The target is Immunity protein 22 from Janthinobacterium: MGAYGVDGAGRAAKDGEAVSVSDSVPIVHVFVCSGRFASREALQAYLAPTYTEDGDEVPSPFFLETGLTCYEPACFESAMLASPAPLAQLLDGVSYGDSWLAQACADAAAQGVLADTCVCVFAPNQLAHPQRSSLYYVGSYAYAGG

The starting binder is an antibody Fv, with its heavy and light chains each numbered sequentially: VH: QVQLQESGPGLVAPSQSLSITCTVSGFSLTSYGMNWVRQPPGKGLEWLGMIQVVGTTSYNSALKSRLSISKDNSKSQVFLKMNSLHTDDTARYYCARQDYNDLEYWGQGTTLTVSS VL: DIVLTQSPASLSASVGETVTITCRASGNAYDRLAWYQQKQGKSPQLLVYSASYLADGVPSRFSGSGSGTQYSLKINSLQPEDFGSYYCQHSGYNSYTFGGGTKLEIK

Modelled complex:
Amino acid sequence: MGAYGVDGAGRAAKDGEAVSVSDSVPIVHVFVCSGRFASREALQAYLAPTYTEDGDEVPSPFFLETGLTCYEPACFESAMLASPAPLAQLLDGVSYGDSWLAQACADAAAQGVLADTCVCVFAPNQLAHPQRSSLYYVGSYAYAGG
Amino acid sequence: QVQLQESGPGLVAPSQSLSITCTVSGFSLTSYGMNWVRQPPGKGLEWLGMIQVVGTTSYNSALKSRLSISKDNSKSQVFLKMNSLHTDDTARYYCARQDYNDLEYWGQGTTLTVSS
Amino acid sequence: DIVLTQSPASLSASVGETVTITCRASGNAYDRLAWYQQKQGKSPQLLVYSASYLADGVPSRFSGSGSGTQYSLKINSLQPEDFGSYYCQHSGYNSYTFGGGTKLEIK
């Protein structure tokens, strides 16, 4: 069962739809890149919505790419390093890491990831199609709160 | 409105070096990574390498010792250099803009012939 | 690096037929698999990205599927403009790789 695909209820994600991966467990979505953002401000401009003078929300590029249906900024965790490193170094101290980080690092290592930037998107944020991100999508992982 | 155009020498002798320029318009090289791909006559596509927004590069491992990619953001140009040319390097050379993880915009390509 | 093996290398078909082209990856491609069409004398054009999503403007008779190491491009009800070459491509972290291509010719 893939993190984006069929969950324990036997349903599969469809194009362009917001999809709950599982009603029974929260999911973190993990993204990396290297050489993409020159500053933390550039990363935040990619991730965070902006607002018009009338107060209307303008979705970020990340929202539009991944189909984000809810924006809870306290549940985004990101890291930037001066030079590329293995995912474990980027995610040192990441929330709930004991329950999911080992698998994420194994997946990243299998793909040859050395990254200077990582973005982790925790519940209640939901992504309809994380693989459409222009960041490198490592995977989606169930995690155990607290 | 997005345009990419490759230019190069056309004909080069073996053992010499290649330099091809990709000139872009309609977007900024500070916003998109760029890739080089070649295609020998009658054969398939071969990825050569990429240059990321901040200037880091990656190359096809089989060709890495002979390749160098660089860019000049202010001139909207990306450069491909290849040393120690062989007749097998005869191909059409493309530059392509990376959109997301894919190559959505391609130039027309420029033909390089390596012949004595 | 991931090696992609396309089959068949060439294929003859008539207008109106349905064809399937396959792409096998030497290791898990994690759905980072795109399909490109290249018509004679033209630059490649993106058809499918992320294994199964159609690029803008691509007719719905094209569909991509697969996961892991096995991927397919299906073309329903071939049209005259569909003849040409097709390439799969893996977008790895530091390296892109193309399959060897499939030439689709009119029967």

All structures and binding effects here are computed predictions, not measurements.

Does light Y53K leave the predicted affinity intact? Yes, it is about the same, and the starting design remains the baseline. The CDR-L2 tyrosine lies against target Q131 and R132, while lysine only grazes Q131. That packing appears dispensable in this design.

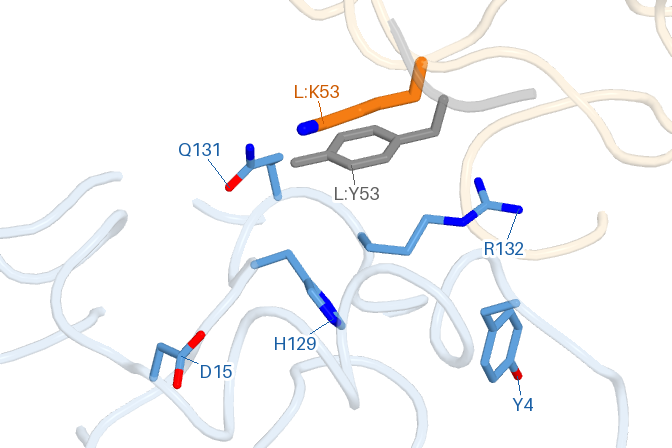
Light Y53K near target Q131 and R132, with the old side chain in gray, the new one in orange and target residues in blue. Throughout, dashed lines are the polar contacts of just the one model drawn; the text follows the consensus of the predictions, so the two can differ.

Which is predicted to bind more tightly, the baseline or a mutant with heavy V53L and light Y30L? The baseline. Heavy 53 in CDR-H2 still brushes target G35 and R36, and light 30 in CDR-L1 still rests on target Q111. The cost may lie elsewhere: light R32 loses its hydrogen bond to target Y136, and light Y93 loses one to the target S34 backbone.

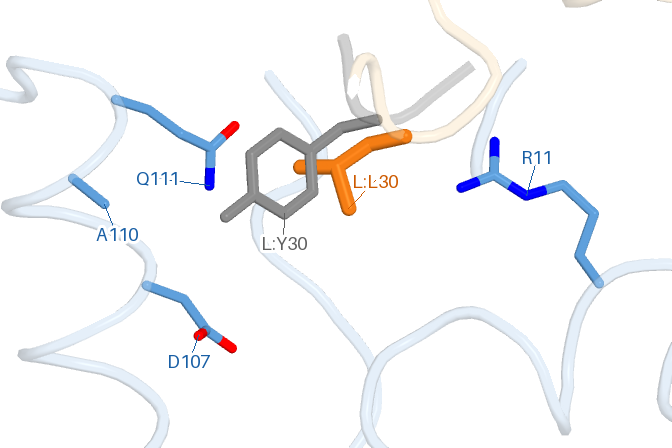
Light Y30L near target A110 and Q111.

What do light S91V and G92P do to binding? They are predicted to weaken it. Both CDR-L3 positions stay in marginal contact with target Y136, but the binder shifts on the target. Proline restricts the backbone far more than glycine and may reshape the loop, though the valine could also contribute.

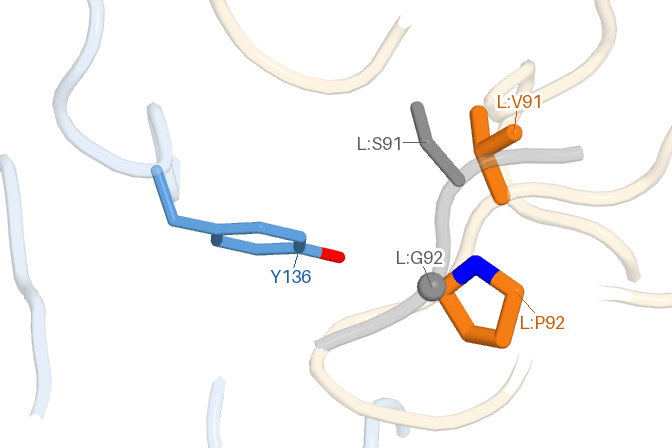
Light S91V and G92P beside target Y136.

Are heavy V54K and Y100Q expected to increase affinity? No, little change is expected. In CDR-H2, lysine keeps the backbone hydrogen bond to target G35 and adds a salt bridge to target D116. In CDR-H3, glutamine retains the tyrosine's packing against target S134 but not E65. A gain and a loss may be cancelling out.

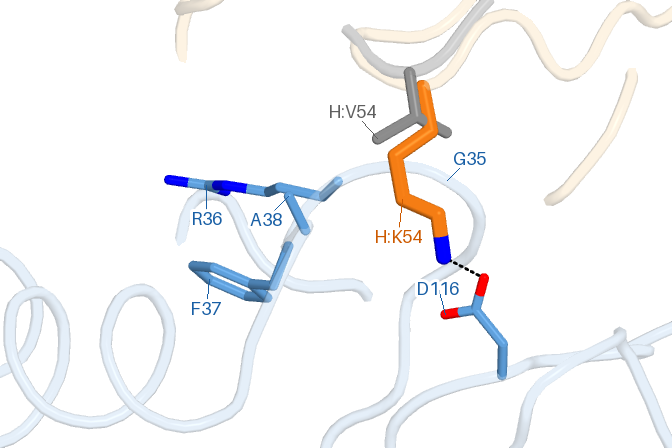
Heavy V54K with target G35, R36, F37 and D116.

Does the predicted affinity survive light Y30L with light S50Q? Yes, it holds, although the binder repositions. Leucine leaves target Q111, and light 50 in CDR-L2 moves its hydrogen bond from the backbone of target Q131 to that of R132. Light R32 loses its bonds to target Y136 and Y137, while light Y53 replaces light Y49 in bonding to target R132. The new contacts may offset the lost ones.

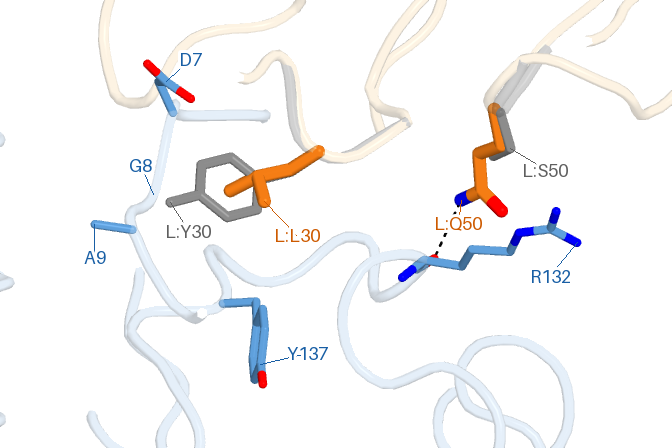
Light Y30L and S50Q near target R132 and Y137, with the old binder laid onto the new pose.

Compare the baseline with a mutant carrying heavy Y100H and light G92E: which has the tighter modelled binding? The baseline, by a wide margin. There, heavy Y100 sits against target E65 and S134, and light G92 skims target Y136. The mutant cannot be placed reliably on the target, so its contacts offer no explanation.

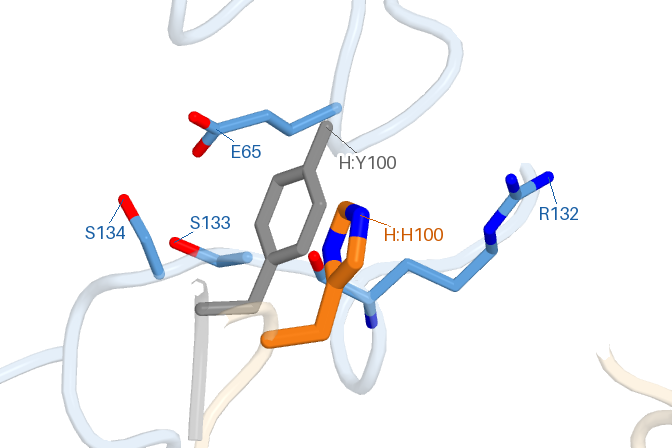
Heavy Y100H with target E65 and S134.

What does heavy V54I do to predicted binding? Nothing notable. Isoleucine still leans on target G35 and trades target A38 for R36. The hydrogen bond to G35 joins two backbones, which may be why valine, lysine and isoleucine all keep it.

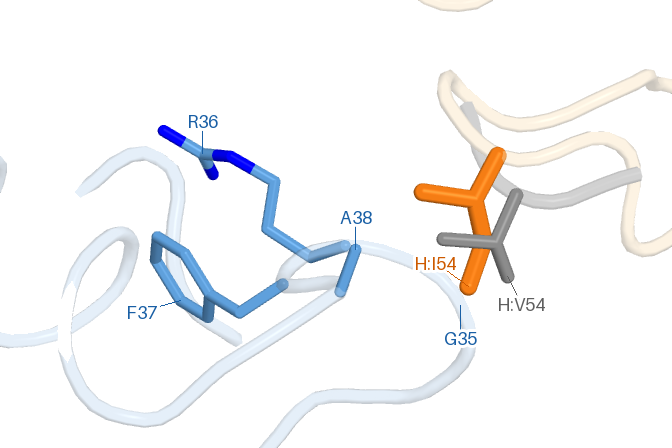
Heavy V54I beside target G35, R36 and A38.

Is light G92L expected to raise affinity? No, a large drop is expected. Glycine hardly contacts target Y136, yet replacing it alone leaves the binder with no dependable placement. Since the proline and glutamate mutants also suffer, CDR-L3 probably needs glycine's small size or backbone freedom here.

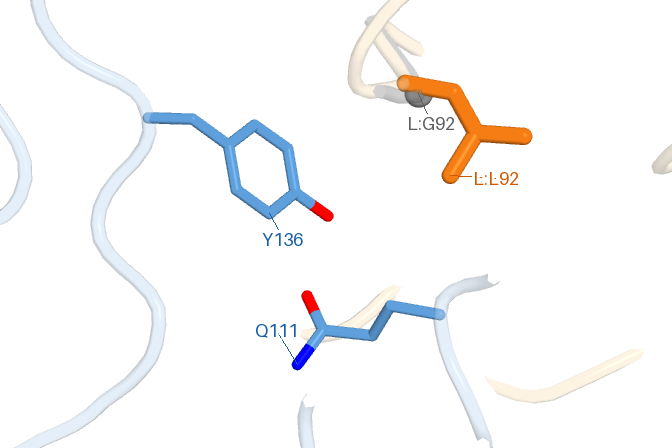
Light G92L with target Q111 and Y136.

Does light Y93W leave affinity unchanged? No, predicted affinity actually increases, and this mutant becomes the baseline. The CDR-L3 tyrosine nestles among target V32, C33, V113, L114, A115 and Y136. Tryptophan keeps these contacts and the hydrogen bond to the L114 backbone, and extends its packing to target S34 and G112. Its larger ring seems to cover this mostly nonpolar patch well enough to outweigh the hydrogen bonds lost to the target backbone, from light 93 to S34 and from light R32 to Y137.

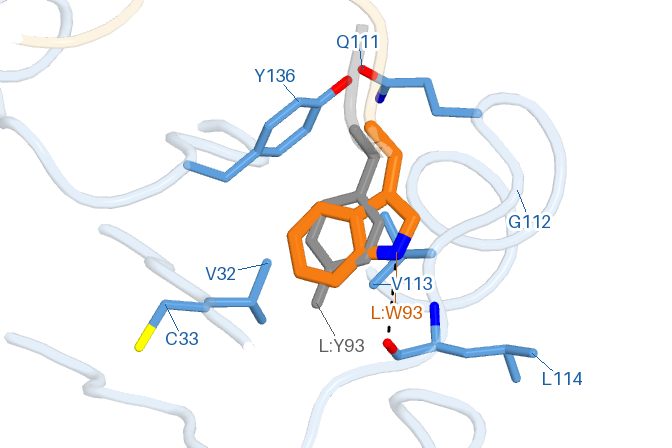
Light Y93W among target V32, C33, V113, L114 and Y136.

Which should bind more tightly, the new baseline or a mutant adding heavy V53R and Y100R? The prediction favors the mutant, and both mutations carry forward. Heavy 53 goes from brushing target R36 to packing against it, despite their like charges. Heavy 100 gives up close packing on target E65 and R132 through S134, and heavy N101 loses its hydrogen bond to the target S133 backbone. Light Y53 gains one to target H129, but these mixed changes do not clearly explain the improvement.

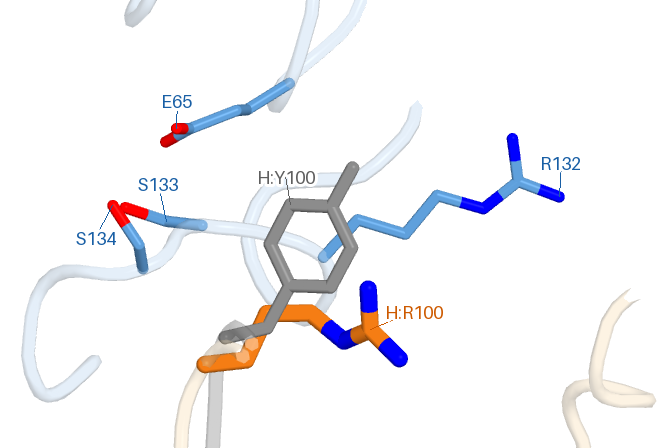
Heavy Y100R with target E65, R132, S133 and S134.

What do heavy R53H and light Y49N do to binding? They are predicted to strengthen it, and both join the baseline. Histidine stays against target R36 without arginine's like charge and forms a backbone hydrogen bond with target G35. Heavy Q52 and V54 settle against target G35 and A38 respectively, and heavy R100 bonds to the target E65 backbone. At light 49, in the framework, asparagine gives up the tyrosine's bond and packing with target R132, while light Y53 loses its bond to target H129. A better seated CDR-H2 is a plausible cause, though neither mutation is tested alone.

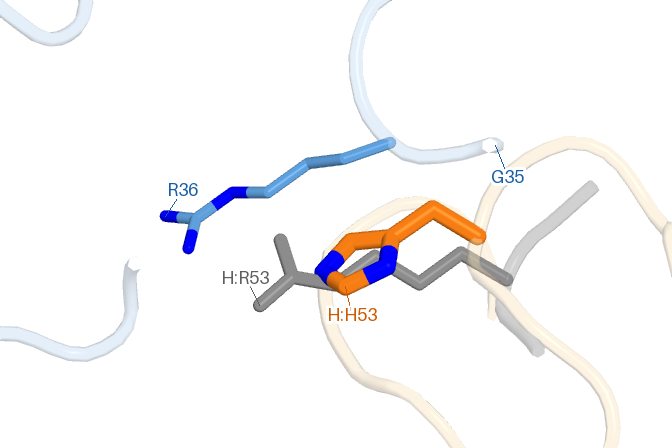
Heavy R53H beside target G35 and R36.

Are heavy R100K and light Y53K expected to improve affinity? No, a steep fall is expected. Lysine at heavy 100 lacks arginine's hydrogen bonds to the backbones of target E65 and R132. At light 53, it drops the tyrosine's bond to target Q131 and puts a positive charge near target R132. Heavy H53 also loses its hold on target G35 and R36. Light Y53K is tolerated in the starting design, so its partner mutation or the changed surroundings probably matter.

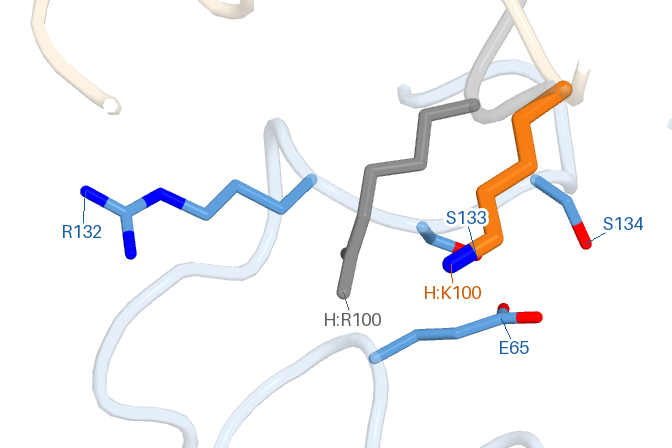
Heavy R100K with target E65, R132 and S134.

Does heavy V54I leave affinity intact on this baseline? Yes, the prediction is about level, and valine stays. Isoleucine keeps the backbone bond to target G35 and packing on target G35 and A38, though no longer on R36. The extra carbon seems to buy nothing.

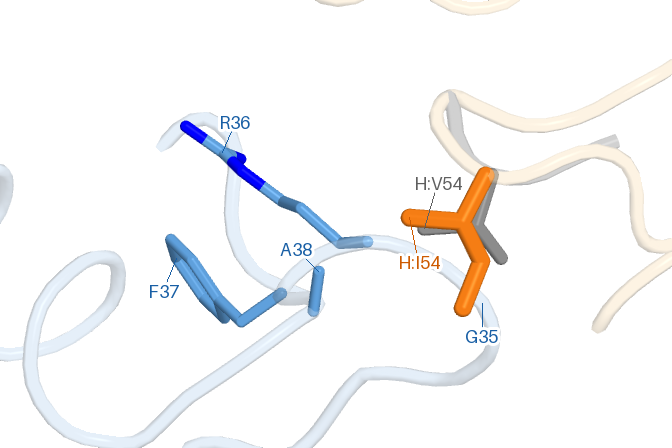
Heavy V54I alongside target G35 through A38.

Set a mutant with light S50H and N94I against the baseline: which is predicted to bind more tightly? Neither, as they look equivalent. Histidine remains against target Q131 but loses serine's hydrogen bond to its backbone. In CDR-L3, isoleucine loses asparagine's faint contact with target S34. Neither lost contact appears essential.

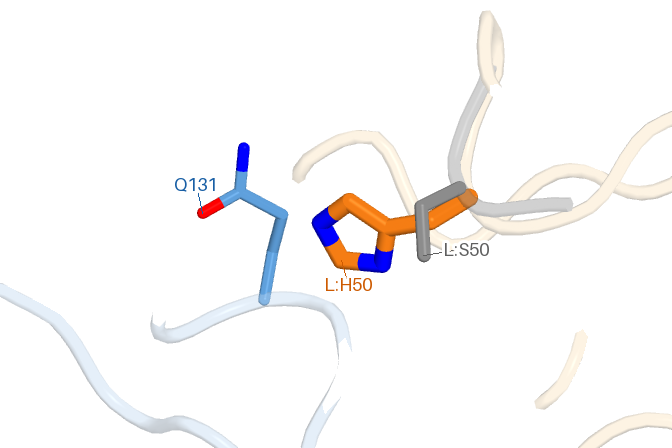
Light S50H beside target Q131.

What does heavy R100D do to binding? It weakens the modelled binding. Aspartate might seem a natural partner for target R132, but it only grazes that residue and loses arginine's bonds to the target E65 and R132 backbones. It may be too short, or repelled by E65. The binder also shifts, breaking the backbone bonds from heavy H53 and V54 to target G35.

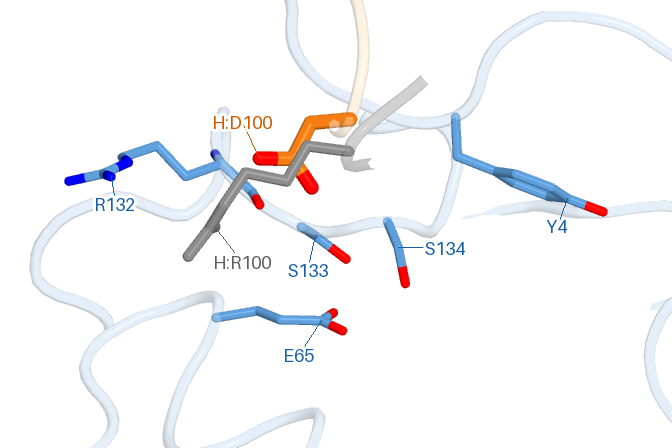
Heavy R100D near target E65, R132 and S133.

Are heavy T56N and light Y53H expected to increase affinity? No, a decrease is expected. Heavy 56 in CDR-H2 remains peripheral, near target G35. Histidine bonds to target R132 but gives up the tyrosine's contacts with target H129 and Q131, and heavy H53 and V54 lose their bonds to G35. Either mutation could be responsible.

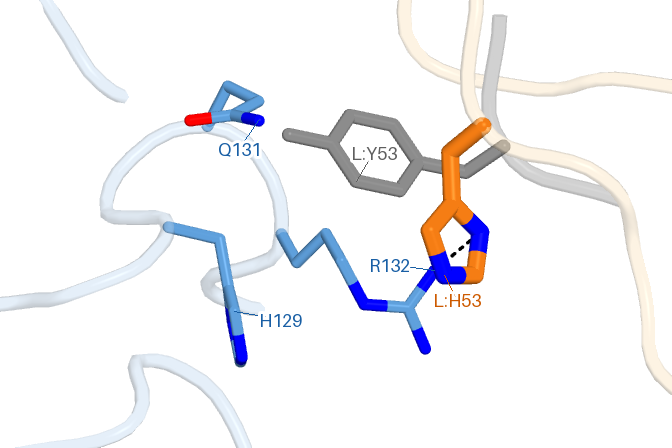
Light Y53H with target H129, Q131 and R132.

Do light Y53R and S91R leave affinity intact? No, predicted affinity drops. Light 91 still only skims target Y136, while light 53 loses target H129 and Q131 and brings a like charge up to target R132. Heavy R100 and N101 lose their bonds to the backbones of target E65 and L135 respectively. Repulsion and lost ring packing may contribute, but the mutations cannot be separated.

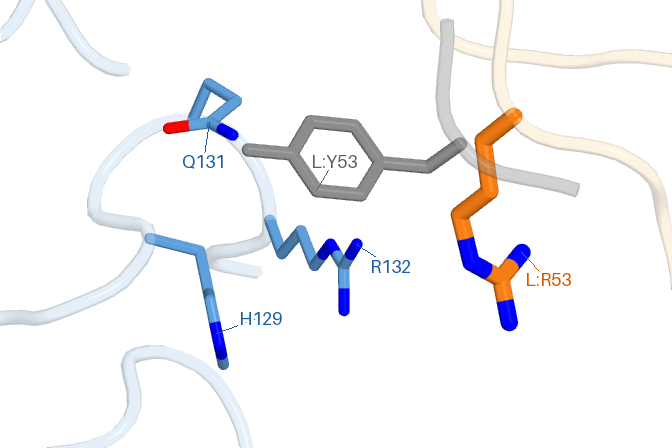
Light Y53R near target H129, Q131 and R132.

The best design carries heavy V53H and Y100R with light Y49N and Y93W, and is predicted to bind far better than the start: VH: QVQLQESGPGLVAPSQSLSITCTVSGFSLTSYGMNWVRQPPGKGLEWLGMIQHVGTTSYNSALKSRLSISKDNSKSQVFLKMNSLHTDDTARYYCARQDRNDLEYWGQGTTLTVSS VL: DIVLTQSPASLSASVGETVTITCRASGNAYDRLAWYQQKQGKSPQLLVNSASYLADGVPSRFSGSGSGTQYSLKINSLQPEDFGSYYCQHSGWNSYTFGGGTKLEIK

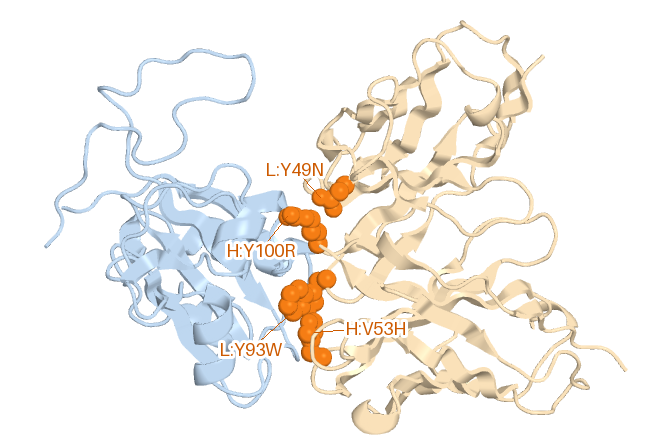
The final complex, with the target in pale blue, the binder in pale orange and side chains that differ from the start as orange spheres.

So what does this target want? The predictions favor a large aromatic at light 93 over the nonpolar patch around target V32, V113 and L114, where tryptophan gives the only gain traced to a single mutation. They also favor keeping glycine next door at light 92. Light Y30 and R32 hold target Q111, with light R32 also bonding to target Y136 and Y137, while tyrosine at light 53 spans target H129, Q131 and R132.

On the heavy chain, the favored design bonds backbone to backbone with target G35 through histidine at 53 and valine or isoleucine at 54. A long hydrogen bond donor, arginine, at heavy 100 reaches the backbones of target E65 and R132, and heavy N101 bonds to those of target S133 and L135.

The predictions argue against replacing light G92, putting aspartate at heavy 100, or loosening CDR-H2 from target G35. With less certainty, because the evidence comes from paired mutations, they also disfavor lysine at heavy 100 and lysine, arginine or histidine at light 53 in the final interface.